Side-chain replacements in an antibody Fv against a Clostridium DUF2922 protein

A lysine on a strand of the target, a DUF2922 domain-containing protein from Clostridium, offers a positive charge to the antibody's CDR-H3 loop. The structures here are computed, and each outcome reflects a prediction about the interface rather than a measured affinity.

Target sequence: MEYTLAMTFLTDAGLKTTLSISGVKSALTKDEVNALMDTVISKNIFETNSGDLVKKSGAQLTQRQVTKFDVA

Starting Fv: VH: EVKLEESGGGLVQPGGSMKLSCVASGITFSDHAMSWVRQSPEKGLEWVAEIDIDVFNYATHYAASVKGRFTISRDDSKSSVYLQMNNLRPEDTGIYYCTTDSDDTPAMAYWGQGTSLTVSS VL: DIVLTQSPASLAVSLGQRATISCRASESILLKRLNFLNWFQQRPGQPPKLLIYAASNLNSGVPARFSGSGSGTDFSLNIHPMEEDDTAMYFCQQDYEFPFTFGGGTKLEIK

Predicted complex (target, then binder):
Amino acid sequence: MEYTLAMTFLTDAGLKTTLSISGVKSALTKDEVNALMDTVISKNIFETNSGDLVKKSGAQLTQRQVTKFDVA
Amino acid sequence: EVKLEESGGGLVQPGGSMKLSCVASGITFSDHAMSWVRQSPEKGLEWVAEIDIDVFNYATHYAASVKGRFTISRDDSKSSVYLQMNNLRPEDTGIYYCTTDSDDTPAMAYWGQGTSLTVSS
Amino acid sequence: DIVLTQSPASLAVSLGQRATISCRASESILLKRLNFLNWFQQRPGQPPKLLIYAASNLNSGVPARFSGSGSGTDFSLNIHPMEEDDTAMYFCQQDYEFPFTFGGGTKLEIK
Repeated sequence: MEYTLAMTFLTDAGLKTTLSISGVKSALTKDEVNALMDTVISKNIFETNSGDLVKKSGAQLTQRQVTKFDVA
Repeated sequence: EVKLEESGGGLVQPGGSMKLSCVASGITFSDHAMSWVRQSPEKGLEWVAEIDIDVFNYATHYAASVKGRFTISRDDSKSSVYLQMNNLRPEDTGIYYCTTDSDDTPAMAYWGQGTSLTVSS
Repeated sequence: DIVLTQSPASLAVSLGQRATISCRASESILLKRLNFLNWFQQRPGQPPKLLIYAASNLNSGVPARFSGSGSGTDFSLNIHPMEEDDTAMYFCQQDYEFPFTFGGGTKLEIK
């Protein structure tokens, strides 16, 4: 099983942009997600084509499960 | 097509209570903060309250003129936002709109038609 | 609270000419390069309609004759060329900090 955290931010160009991290733990809490997003903004650690990150807009944790079927 | 539809307005006496509802369709409701904005001839447009999304702990904010009397809430399973209004005053009279942003626009891009509230003896 | 002061309160403009509406914020509403200033149009009997967000970004479906400019505390909405359908009330609004606030409105009419 693989979990992906998608974090959506407002940029200083007035656009919404999403940054994703794969392979995160399934037990991420809202507090951990919020703290990570605040750090991403304050450290300005990602360069985006849409400008600098200004504020948090949303987040989702998704699970991917693959079932493989052998067919003749 | 995005639709926001308010209901629950009417005539009420000062000191009374009223609950407004707004039902959303055509958006992923749980992704959007929801606001109430009211309008009167005397005060124009006035932001009233906002409720944020789950990941931000459904944080609420209120205009000073309504804080302590109004309570905003949401039910994401019903795509609905509510405004409980207690101890109503004549200055609360106006048209109440629910409003939200879009996926692409970080501003009040969608508005309902409004529901009318009259607080009068 | 951030006060938005619109001027003029009322404006009459000939068809095809330029209409300019000013909005002044009581304190800066700029964060990094983003101005938290939006413009709305309201026709009689209708809800407000978003025209411009982030001071200068045109909302989807809004005609290109609408434009916004300004930064920090001083902002303008321009309409050129003026058309009959542009007769309405216009409001600026800030979403920099709670409580969000609106300007007092500008009534725009055909001269």

Numbering is sequential along each chain. Antibody residues carry VH or VL, and residues without a chain label belong to the target. That lysine, K16, initially pairs with VH D101. CDR-H2 meets helix residues K30 and N34 and the strand from K56 to G58, while CDR-L1 covers L10 and D12. Each design is made from and compared with the template, the best sequence so far.

1. VH N57I + VH D101E + VL F36L is expected to be a weaker binder than the starting Fv. The isoleucine rests against K30, and the glutamate preserves the salt bridge to K16, but VL F36's faint contact with L10 disappears. Hydrogen bonds from the VH D54 backbone to K30 and from VL N57 to the A13 backbone also go. These losses may outweigh the added packing.

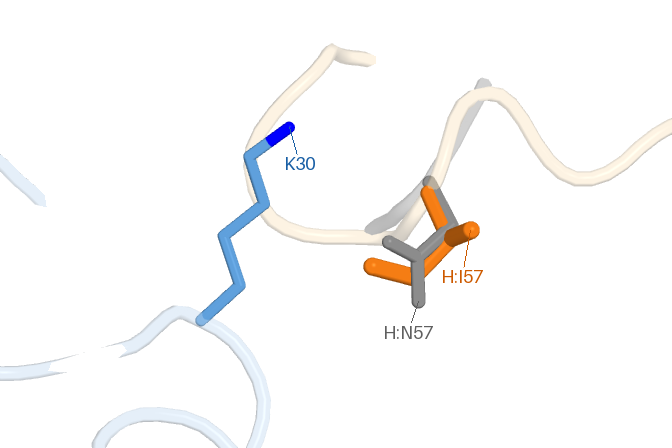
VH N57I beside K30, with the old side chain gray, the new one orange and the target's residues blue. In every panel, a dashed line is a polar contact in that particular model; the text follows the consensus of the predictions, so the two can differ.

2. VH I53L leaves predicted binding essentially unchanged. Both isomers only graze S57 and G58, so this CDR-H2 swap offers the target little new. VL F36 settles against L10 without evident benefit, and the template stays.

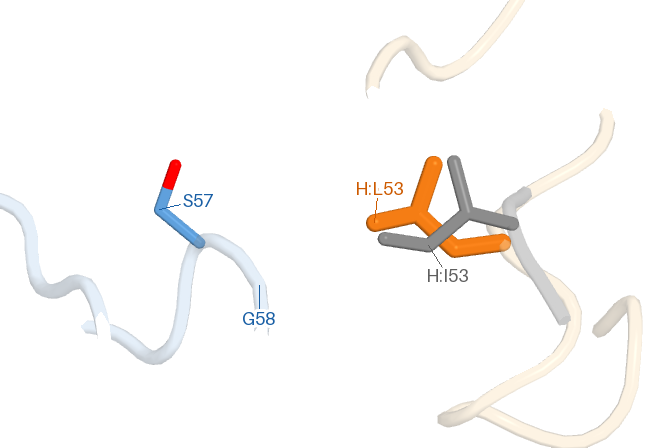
VH I53L near S57 and G58.

3. VH D54E + VH N57D + VH S102D is predicted to impair binding. The salt bridge to K30 passes from VH position 54 to VH D57, which also lies close to the target's D31. Repulsion between those two acids could contribute to the decline. The backbone hydrogen bonds from VH positions 54 and 102 survive.

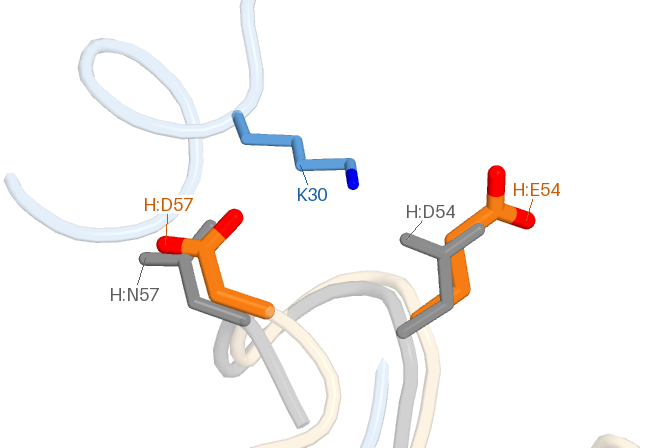
VH D54E and VH N57D near K30.

4. With VH P106K, the Fv is expected to be a far weaker binder. The proline in CDR-H3 lies against L10, whereas the lysine variant cannot be placed reliably on the target. Bringing a positive charge toward K16 is a plausible cause, as is losing the proline's compact nonpolar ring.

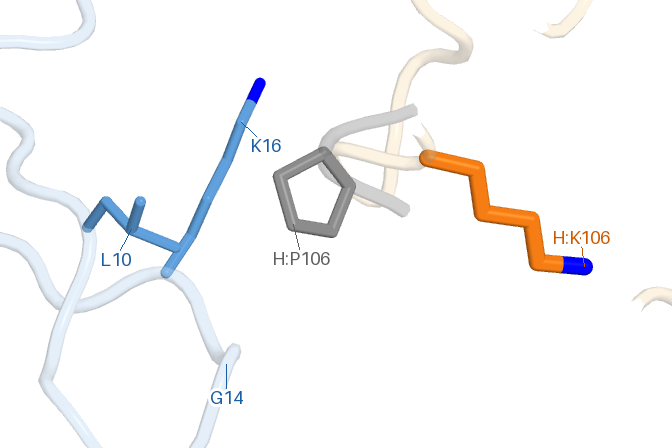
VH P106K with L10, G14 and K16.

5. VH D101Y + VL L31I + VL Y53L is predicted to impair binding severely. In the template, the VL residues only brush V54 and G14, respectively, while VH D101 forms a salt bridge to K16 that tyrosine cannot make. That loss is a reasonable suspect, but the modelled complex is too uncertain to show new contacts.

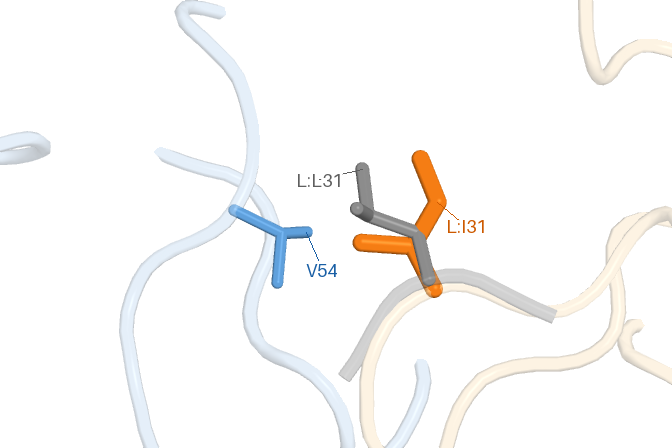
VL L31I near V54.

6. VL N57H makes no appreciable difference to predicted binding. Histidine, like asparagine, can donate a hydrogen bond, and it keeps the one from CDR-L2 to the A13 backbone. That probably explains the tolerance. The starting Fv remains the template.

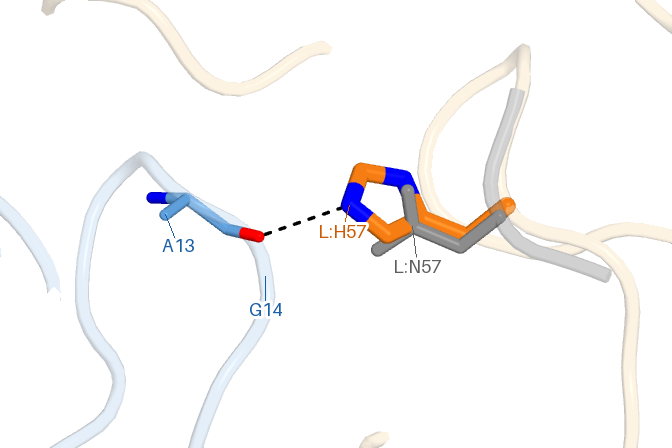
VL N57H beside A13 and G14.

7. VH P106E is predicted to improve binding and becomes the template. The glutamate keeps proline's contact with L10, lies against K16, and adds a salt bridge to K55 and a hydrogen bond to S57. Nearby, VH D104 forms a backbone-to-backbone hydrogen bond with K16 and VH T105 bonds to the G14 backbone, while VL L34 reaches V54. Together with the lysine in design 4, this suggests that charge matters here: an acid complements the target's lysines while its methylene groups still cover L10.

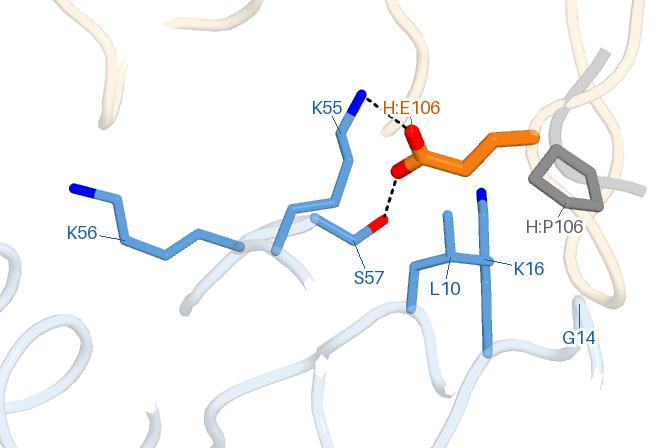
VH P106E among L10, K16, K55 and S57.

8. A weaker binder is expected from VH D103K. Old and new side chains make only marginal contact with K16, so direct contacts do not explain the drop. Reversing a charge near that lysine may weaken longer-range attraction.

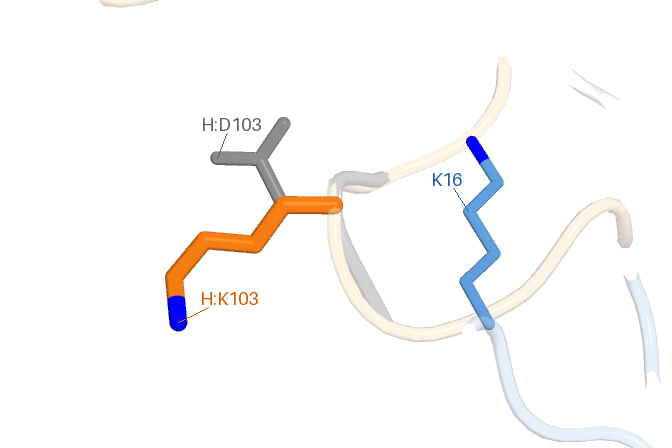
VH D103K near K16.

9. VH I53E + VH S102D + VL Y53H is predicted to impair binding. The two acids gain no salt bridges. In the VL framework, histidine trades tyrosine's packing against L15 for a hydrogen bond to the G14 backbone. VH T105 shifts its hydrogen bonding from G14 to K16, and VH N57 loses the bond to K30 that it has in the current template. The new polar contacts apparently do not repay these losses.

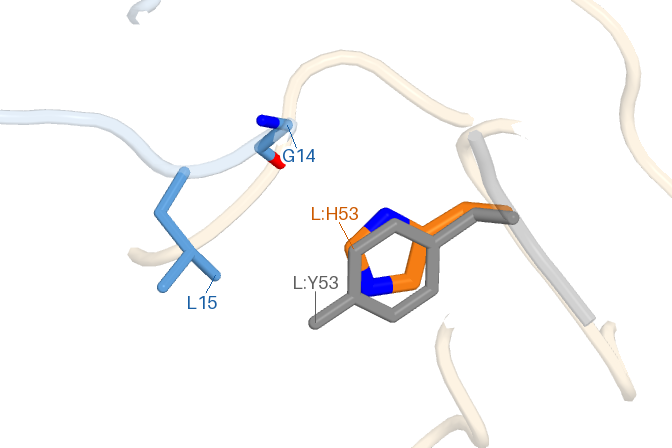
VL Y53H beside G14 and L15.

10. VH D54S + VH S102K + VH T105P is expected to be a much weaker binder, and its position on the target is uncertain. Serine cannot keep VH D54's salt bridge to K30, and lysine adds positive charge where VH S102's backbone bonds to K16. Proline lacks the hydrogen-bond donors of VH T105, which bonds to G14. Any of these could be responsible.

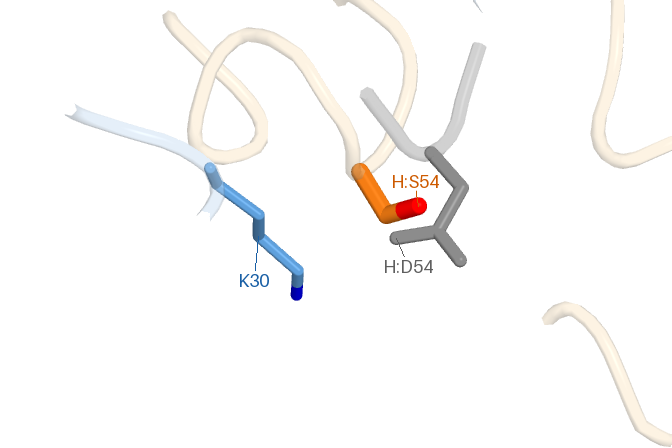
VH D54S near K30.

11. Predicted binding falls sharply with VH D101L + VL L34I + VL Y53H. The isoleucine still covers L10, D12 and V54, but the histidine only skims G14 and L15, and VH L101 has no charge to pair with K16. VH E106 picks up a salt bridge to that lysine, evidently without rescuing the design. The lost aspartate and tyrosine contacts are the likeliest causes.

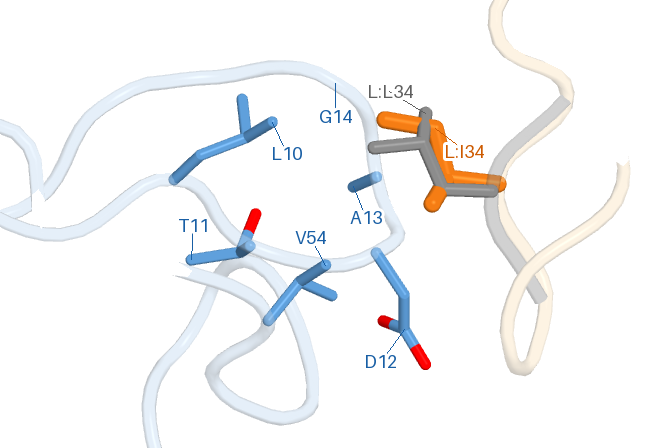
VL L34I with L10, D12 and V54.

12. VL E97K is expected to bind about as well as the template and is not retained. Neither residue at this CDR-L3 position makes lasting contact with the target, although VH E106 loses its packing against K16. Compared with design 8, this suggests that the cost of a charge reversal depends on its location.

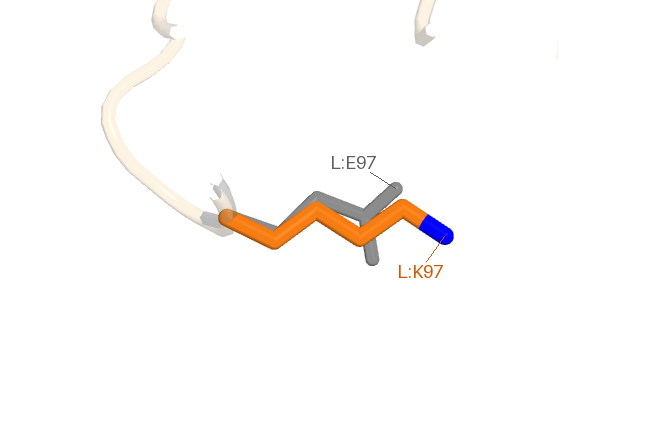
VL E97K, with no target residue close enough to be drawn.

13. VH D54Y + VH D101W + VH D103W is predicted to impair binding greatly. Bulky aromatics replace the acids that pair with K30 and K16, as well as the one at the edge of K16's reach. No dependable arrangement of the complex emerges, so lost attraction and crowding cannot be told apart.

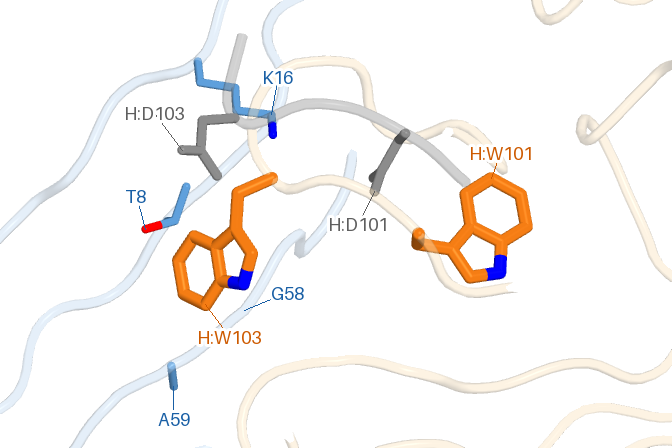
VH D103W and VH D101W with T8, K16, G58 and A59.

14. For VH I53A + VH D101L + VL L34G, the expectation is a far weaker binder. Alanine shortens a peripheral side chain, leucine removes the charge facing K16, and glycine deletes the side chain covering L10, D12 and V54. The last two seem the more costly, though the model gives no trustworthy placement to check.

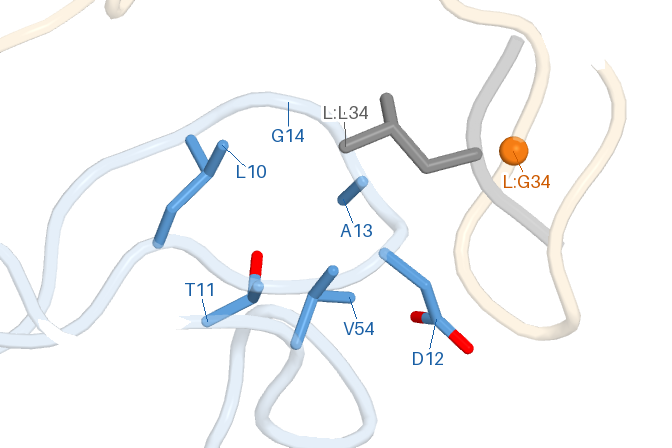
VL L34G laid onto the template's pose, near L10, D12 and V54.

15. VH V55I + VH F56S + VL K32T is predicted to impair binding heavily. Isoleucine spreads over K30, V33, G58 and A59 but lacks valine's backbone hydrogen bond to N34. Serine keeps none of the phenylalanine's packing across N34, K56, S57 and G58. Threonine loses the lysine's hydrogen bond to the L53 backbone, and VL L31 and VL L34 lose their packing on V54. Removing the broad aromatic contact may matter most, and a new salt bridge from VL R33 to D52 does not compensate.

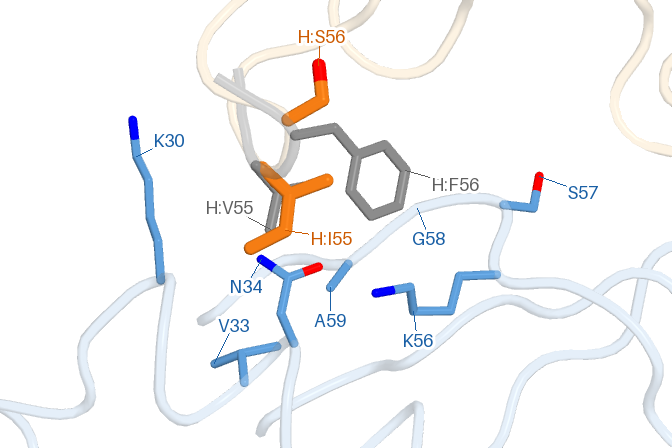
VH V55I and VH F56S with K30, V33, N34 and the strand from K56 to A59.

16. VH D31N + VL L31E + VL N59E is expected to be a stronger binder and becomes the template. In CDR-H1, where aspartate has no steady partner, asparagine rests against Q60 and hydrogen-bonds to it, as two amides readily can. VL E31 largely gives up leucine's contact with V54, and VL position 59 stays out of contact. VL K32 trades its bond to L53 for packing against V54, VL Y53 extends onto G14, and VH T105 loses its bond to G14. The Q60 contact is an appealing explanation, but no design tests it alone.

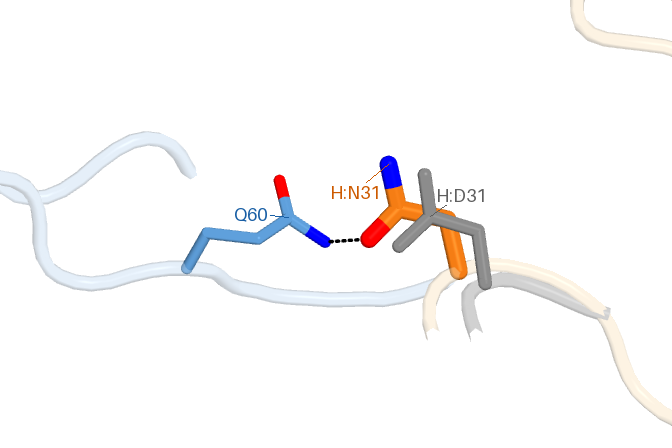
VH D31N beside Q60.

The best design overall is design 16, which carries VH D31N + VH P106E + VL L31E + VL N59E. Its interface is modelled with confidence, and it is expected to be a much stronger binder than the starting Fv.

Final Fv: VH: EVKLEESGGGLVQPGGSMKLSCVASGITFSNHAMSWVRQSPEKGLEWVAEIDIDVFNYATHYAASVKGRFTISRDDSKSSVYLQMNNLRPEDTGIYYCTTDSDDTEAMAYWGQGTSLTVSS VL: DIVLTQSPASLAVSLGQRATISCRASESILEKRLNFLNWFQQRPGQPPKLLIYAASNLESGVPARFSGSGSGTDFSLNIHPMEEDDTAMYFCQQDYEFPFTFGGGTKLEIK

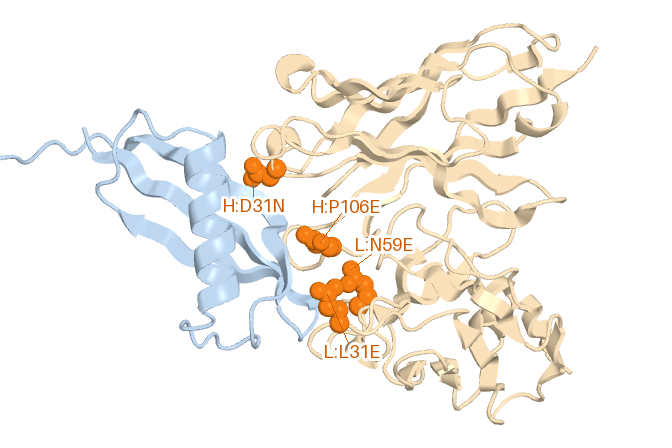
The final complex, with the target pale blue, the binder pale orange and the side chains that differ from the start as orange spheres.

Against this target, the predictions favor acids facing its lysines. The clearest case is glutamate at VH 106, which reaches K55 and S57 while covering L10. They also favor keeping VH D54 opposite K30, and VH D101 and VH D103 near K16. Every design replacing VH D54 or VH D101 fares worse, even with glutamate, although always alongside other replacements.

Around these charges, the favored interface has an aromatic ring at VH 56 over N34 and K56 to G58, leucine at VL 34 over L10, D12 and V54, and tyrosine at VL 53 against G14 and L15. VL R33 pairs with D12 and D52, an amide at VH 31 meets Q60, and either asparagine or histidine at VL 57 serves the A13 backbone. The predictions argue against lysine at VH 103 or VH 106 and, less directly, against shrinking the main packing residues or placing an acid beside the target's D31.